How can a small helical protein cover an exposed hydrophobic patch while also satisfying the charged and polar groups around it? That is the problem posed by this site on a GFA family protein from an Alphaproteobacteria bacterium. Every structure and binding outcome described here comes from computation, and none from experiment.

Target sequence: MSHVYEGGCHCGTLRVQVTKSEPISRLIDCNCSICTKKGVLHAAVEDSEFSVLKGADKAVTYRFGSGAAQHNYCPDCGIHVFGHPRNSPDRYSVNARCLDDFRTILETAKVIPFDGENHPKDRQG

Starting minibinder, 66 residues: GPEEDDYAWTFLNYMLDNADVDNLSAEEAAWYRRQARRAPRAVRRYARRMAPRNRRRVRRILRLIL

Backbone model:
Amino acid sequence: MSHVYEGGCHCGTLRVQVTKSEPISRLIDCNCSICTKKGVLHAAVEDSEFSVLKGADKAVTYRFGSGAAQHNYCPDCGIHVFGHPRNSPDRYSVNARCLDDFRTILETAKVIPFDGENHPKDRQG
Amino acid sequence: GPEEDDYAWTFLNYMLDNADVDNLSAEEAAWYRRQARRAPRAVRRYARRMAPRNRRRVRRILRLIL
């Protein structure tokens, strides 16, 4: 049974879909500087599980530090929707707060903290 | 234990998303090593369960840092 999640930014310009064989059960709460400023909870997703339904050609990319992580935002409303690591192009990190069913996901998902703020390159700002 | 498995999963996904294996500084490598050593058995166990492409990348990074 497939579990289909849709989501996107606030204004509707950027829309995405996540399709998983099992429900989303773990979210990453990284305390790194950029994740803290975004308020993001990460859902780890493979490229076969992810598609951009709308606005792929419009997403704005931000990189910092090593440049490995790609942060994709809606150009119109500024909401961070997903990351696409340069060194792992088959992976996406989806902002679970952007998924339409986010509150339902939180009923059963474990939110796992990760201490990214102590990474040597965290404060490149 | 279950908490170690959650940590290992989280750490491995963070590492795959954020580590530039070809350009790790010594300070970054030391930091990644410290994270892996918080649950070394769980990290190795979970790495073996990952999809083949992710498993190869994880092995490469772990060899550099451990």

At the start, the binder's first helix lies across target I28, I112 and F114. Its second helix meets the target loop from H119 to K121, and its fourth reaches target N87, S88 and D90. Each round mutates the baseline, meaning the best design so far.

What does W31→Y do in the binder's second helix?

Prediction: It is expected to enhance affinity, and Y31 enters the baseline. Tryptophan lies against target F114, N118, H119 and P120 and hydrogen-bonds to the N118 backbone. Tyrosine leaves F114, keeps the other packing and bonds to the target D115 backbone instead. Binder Y14 now reaches target G116 and binder Q35 meets F114, while binder Y32 stops packing against H119. The smaller ring may let its neighbours settle better.

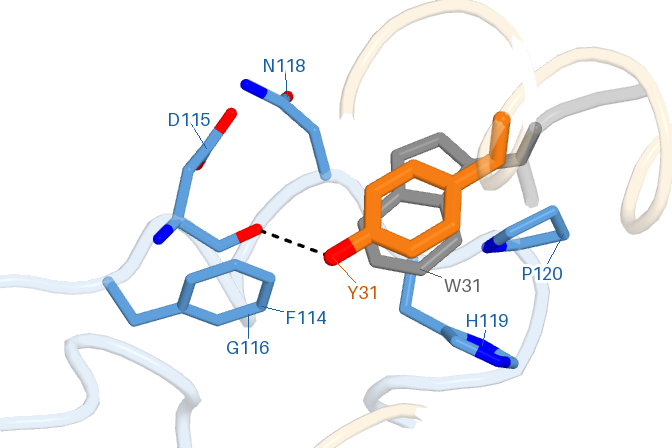
W31→Y beside target F114, D115 and H119, with the old side chain gray, the new one orange and target residues blue. Dashes in these pictures mark polar contacts in a single prediction; the text follows the consensus of the predictions, so the two can differ.

What follows from W9→M + Y31→W?

Prediction: The calculation strongly disfavors the pair and finds no reliable pose. In the baseline, binder W9 spreads from the first helix over target R26, I28 and A44, a surface that flexible methionine may cover poorly. The reversal at binder position 31 also removes the hydroxyl suited to the target D115 backbone, so the blame cannot be divided.

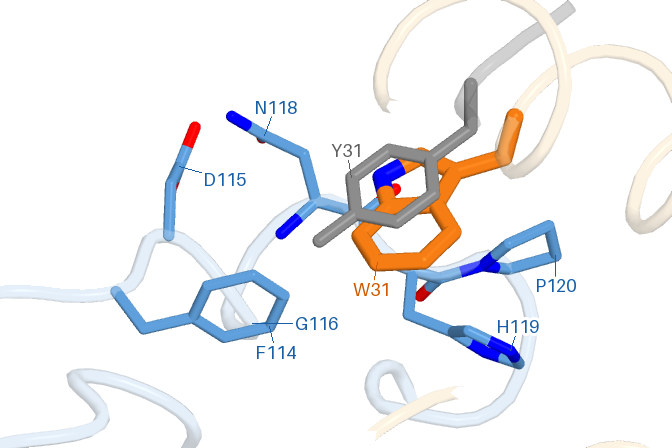
Y31→W with target F114, D115, N118, H119 and P120.

How does D17→E + R53→E fare?

Prediction: Affinity is expected to fall. Binder D17, in the first helix, rests on target P85 and forms a salt bridge with R91. In a shifted pose, the longer glutamate meets target F64, S66 and H71 instead. In the fourth helix, reversing the charge of binder R53 removes salt bridges to target E46 and D90. Binder D6 also loses target K110 and I112, so the new contacts apparently fail to repay several losses.

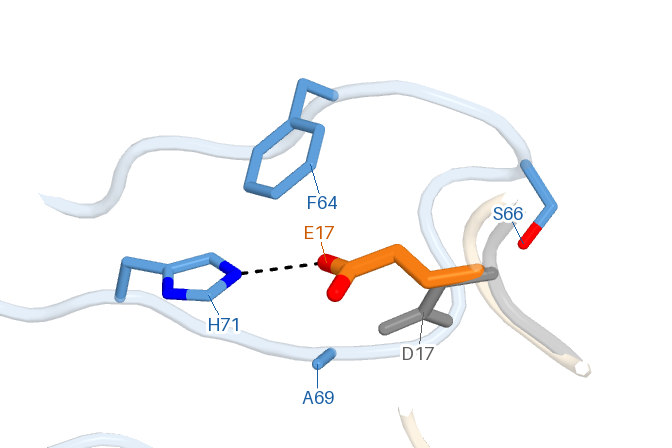
D17→E near target F64, S66 and H71, with the old binder laid onto the new pose.

What about D6→E + L16→V + A19→G?

Prediction: This combination is expected to reduce affinity greatly. Binder D6, in the first helix, pairs with both target R26 and K110, whereas glutamate keeps only the R26 salt bridge. Binder V16 gives up leucine's packing against target R91, and binder W9 and N13 both lose target A44. Backbone hydrogen bonds from binder V16 and loop residue G19 to target S88 and N87, respectively, seem too little compensation.

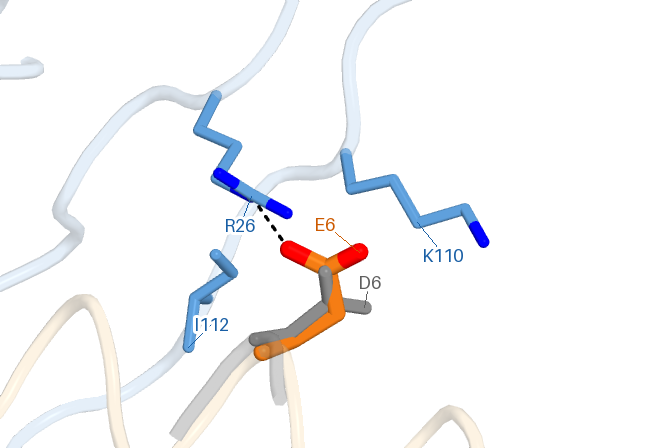
D6→E among target R26, K110 and I112.

Where does D20→T + E28→D + Y32→E lead?

Prediction: It is heavily disfavored by the calculation, which cannot place the binder with confidence. Binder D20, in a loop, only grazes target N87 in the baseline, but second-helix E28 forms a salt bridge with target K121 and binder Y32 hydrogen-bonds to target H119. Shortening one and replacing the other's ring with an acid could loosen the hold on this loop, though no pose confirms it.

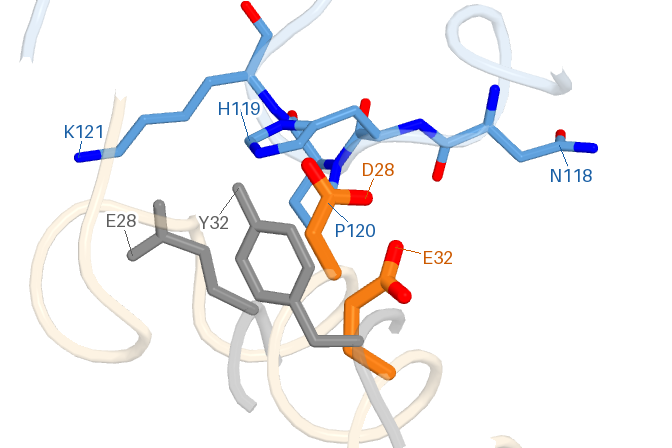
E28→D + Y32→E near target H119, P120 and K121, with the variant laid onto the earlier design's pose.

What happens with D17→V + N18→M?

Prediction: The pair is expected to reduce affinity. Valine at binder position 17 still contacts target P85 but has no charge to offer R91. Binder position 18, at the end of the first helix, hardly reaches the target as either residue. The missing salt bridge is a plausible cause, even though binder R53 gains one with target D47.

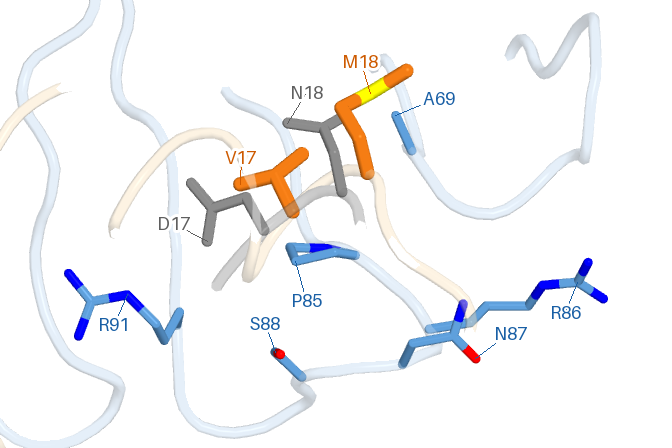
D17→V + N18→M beside target A69, P85, N87 and R91.

How does the design respond to F11→E + E27→N?

Prediction: The calculation disfavors it by a wide margin, and no dependable pose emerges. In the baseline, binder F11 in the first helix leans on target F114, and binder E27 in the second touches target P120. Putting a carboxylate against an aromatic ring is probably costly, but neither mutation is tested alone.

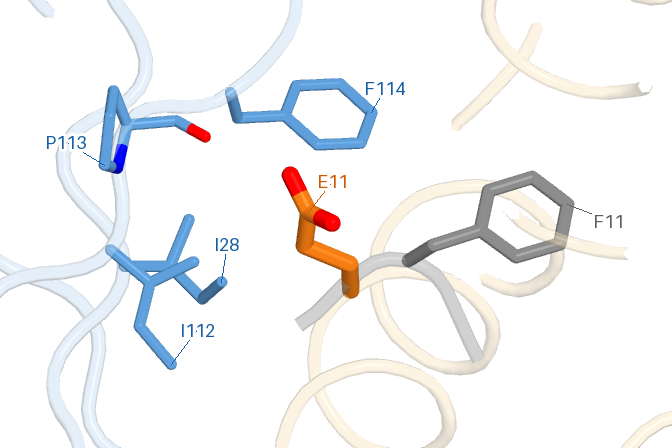
F11→E facing target I28, I112, P113 and F114.

What is the effect of N13→Q?

Prediction: Expected affinity is essentially unchanged, and the baseline keeps N13. Both amides hydrogen-bond from the first helix to target R91. The longer one packs against target I28 in place of A44, while binder W9 loses A44 and binder D17 gains a hydrogen bond to target S88. These exchanges appear to cancel.

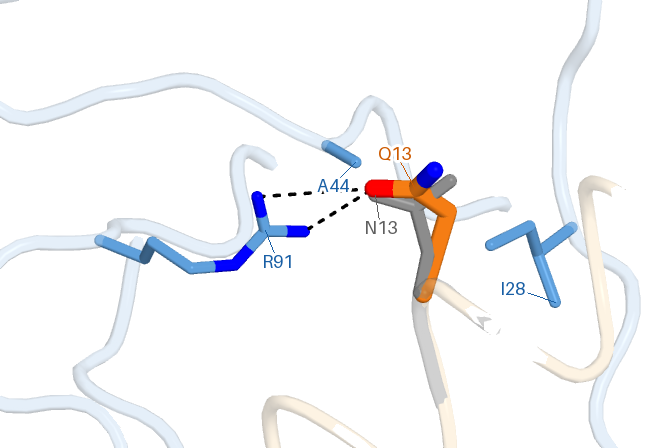
N13→Q with target I28, A44 and R91.

And E28→K?

Prediction: The calculation disfavors this charge reversal. Binder E28 lies along target H119, P120 and K121 and pairs with the lysine's charge. K28 keeps the first two contacts but turns to target D122 for its salt bridge. The two bridges do not seem interchangeable, perhaps because the packing against K121 goes too.

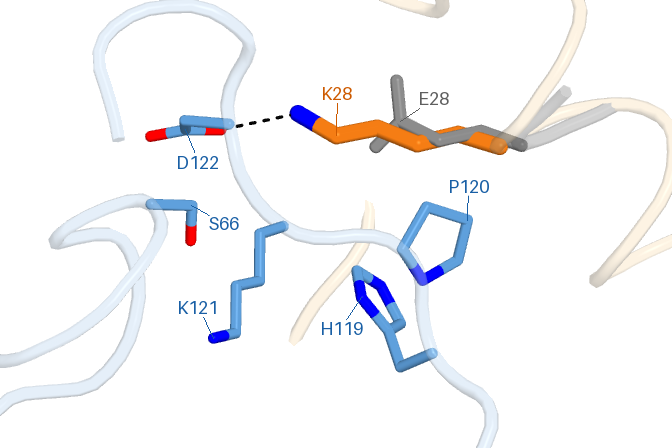
E28→K beside target H119, P120, K121 and D122.

What comes of A19→L + D20→S + Y32→N?

Prediction: A large reduction in affinity is expected. Binder loop positions 19 and 20 only brush the target before and after. Binder N32 has no stable contact to replace tyrosine's hydrogen bond to target H119, and binder Y14 loses target G116. Asparagine may be too short here, though altered loop geometry could also contribute.

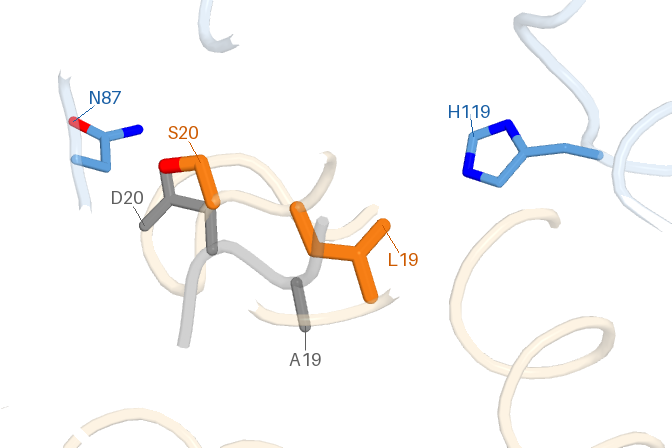
A19→L + D20→S near target N87 and H119.

How does E27→R + E28→R compare with the baseline?

Prediction: It is disfavored by the calculation. Binder position 27 touches target P120 either way. Binder R28 gains a hydrogen bond to the P120 backbone and a salt bridge with target D122, but abandons target K121. As with lysine, the result suggests that K121 is the more useful partner.

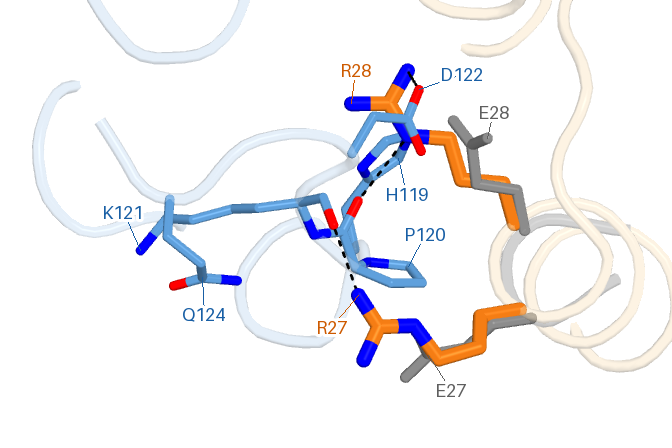
E27→R + E28→R along target H119, P120, K121 and D122.

What does D6→E do by itself?

Prediction: It is expected to reduce affinity. Binder E6 preserves the packing against target K110 and I112 and the K110 salt bridge, but loses target R26. In both variants carrying it, glutamate bridges to only one of these basic residues, suggesting that the shorter aspartate fits between them better.

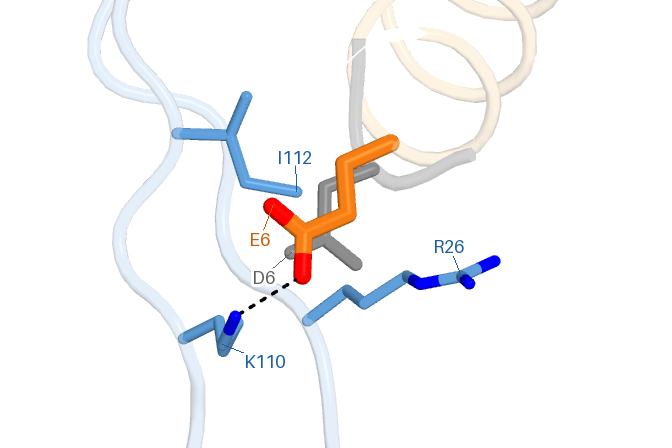
D6→E with target R26, K110 and I112.

What results from Q35→H + Y46→E?

Prediction: The calculation favors the pair, and both join the baseline. In the third helix, binder E46 replaces tyrosine's hydrogen bond to target R26 with a salt bridge. In the second, binder H35 keeps glutamine's contact with target F114, now using an aromatic ring. Binder A19 gains a backbone hydrogen bond to target N87, while binder W9 loses target A44. Either the charge pairing or the ring could account for the gain.

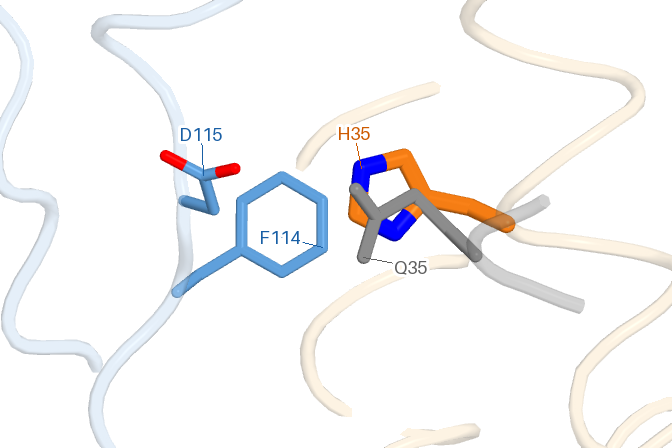
Q35→H next to target F114 and D115.

How does Y7→K + T10→A + A51→V turn out?

Prediction: The set is expected to enhance affinity, and all three are carried forward. In the first helix, binder K7 gives up tyrosine's contact with target F114, and binder A10 keeps target I28 and I112 while also leaving F114. Binder loop position 51 stays at the fringe of target E46. Meanwhile binder Y31 gains F114 and binder R57 hydrogen-bonds to target S88. Less bulk on the first helix may allow better seating, but no single mutation can be credited.

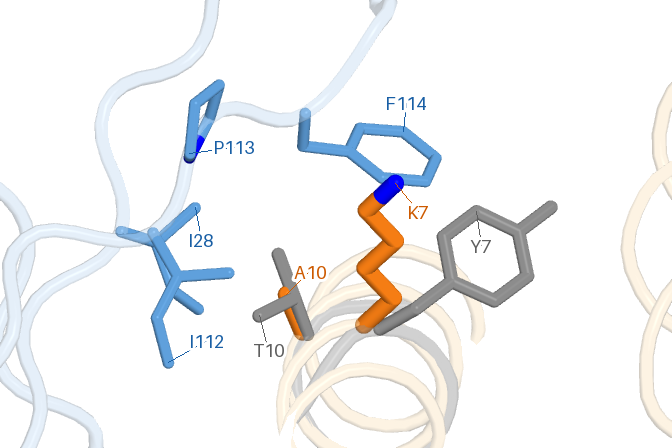
Y7→K + T10→A opposite target I28, I112 and F114.

What about N13→D + R53→E?

Prediction: Reduced affinity is expected. Binder D13 turns the hydrogen bond to target R91 into a salt bridge and moves from target A44 to I28. Binder E53, however, loses arginine's salt bridge to target D90 and finds no lasting partner. Packing between binder D6 and target K110, and between binder Y31 and target F114, also disappears. These losses may outweigh the new charge pair.

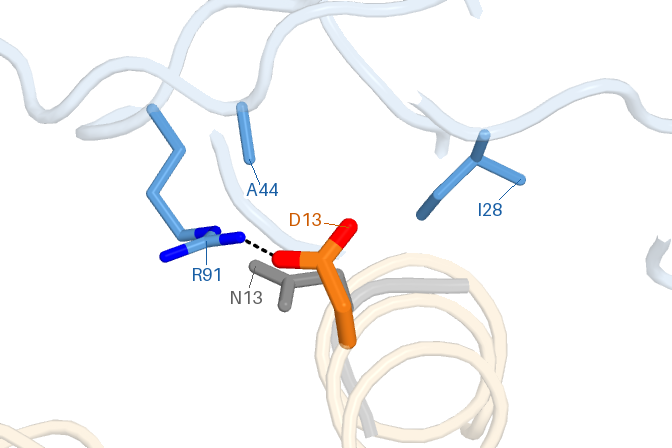
N13→D among target I28, A44 and R91.

What happens with L16→W + R53→A?

Prediction: This pair is strongly disfavored by the calculation. Binder W16 still contacts target R91 and hydrogen-bonds to S88, adding packing there, while binder A53 cannot reach target D90. The lost salt bridge and the bulky indole may both matter, but the contacts do not explain the size of the drop.

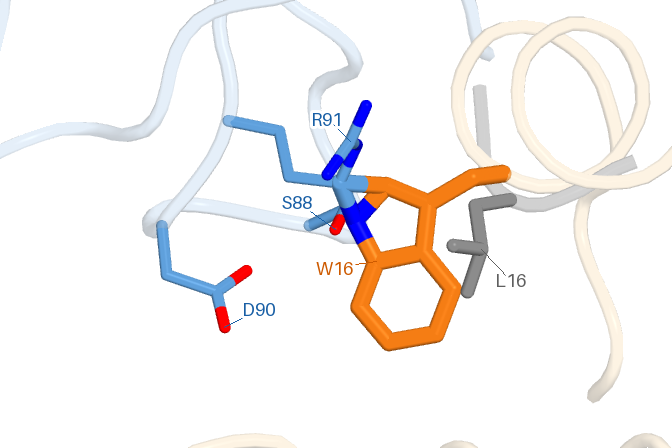
L16→W beside target S88, D90 and R91.

The best design overall comes from round 14 and carries Y7→K + T10→A + W31→Y + Q35→H + Y46→E + A51→V. The calculation strongly favors it over the start and models its interface with confidence.

Final sequence: GPEEDDKAWAFLNYMLDNADVDNLSAEEAAYYRRHARRAPRAVRREARRMVPRNRRRVRRILRLIL

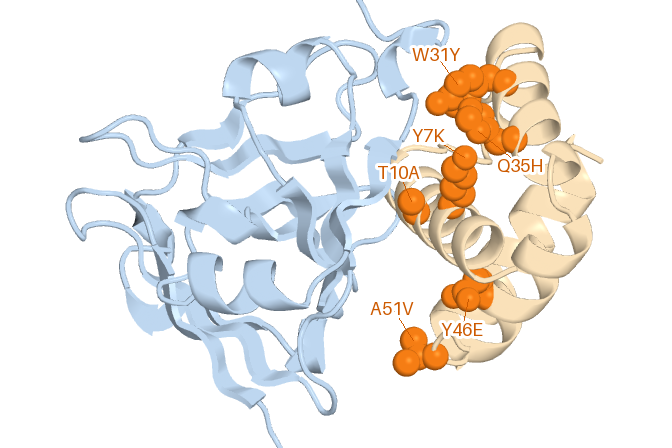
The whole final complex, with the target pale blue, the binder pale orange and side chains that differ from the start as orange spheres.

What, then, does this target want from a binder?

The predictions favor a hydrophobic centre, with binder W9, A10, F11 and Y14 covering the patch formed by target I28, I112 and F114. Beside it they prefer tyrosine to tryptophan at binder position 31, reaching the target D115 backbone, and this is the only gain traced to a single mutation. Binder H35 adds a ring against target F114, and binder Y32 a hydrogen bond to target H119.

Around that centre, they favor matched charges: binder D6 between target R26 and K110, binder E46 at target R26, binder D17 at target R91, binder E28 at target K121, and binder R53 at target D90. Either amide serves at binder position 13.

They disfavor lengthening binder D6 to glutamate or making binder position 28 basic. Replacing binder W9, F11, L16, D17, Y32 or R53 also accompanies weaker predicted binding, although that evidence comes only from combined mutations.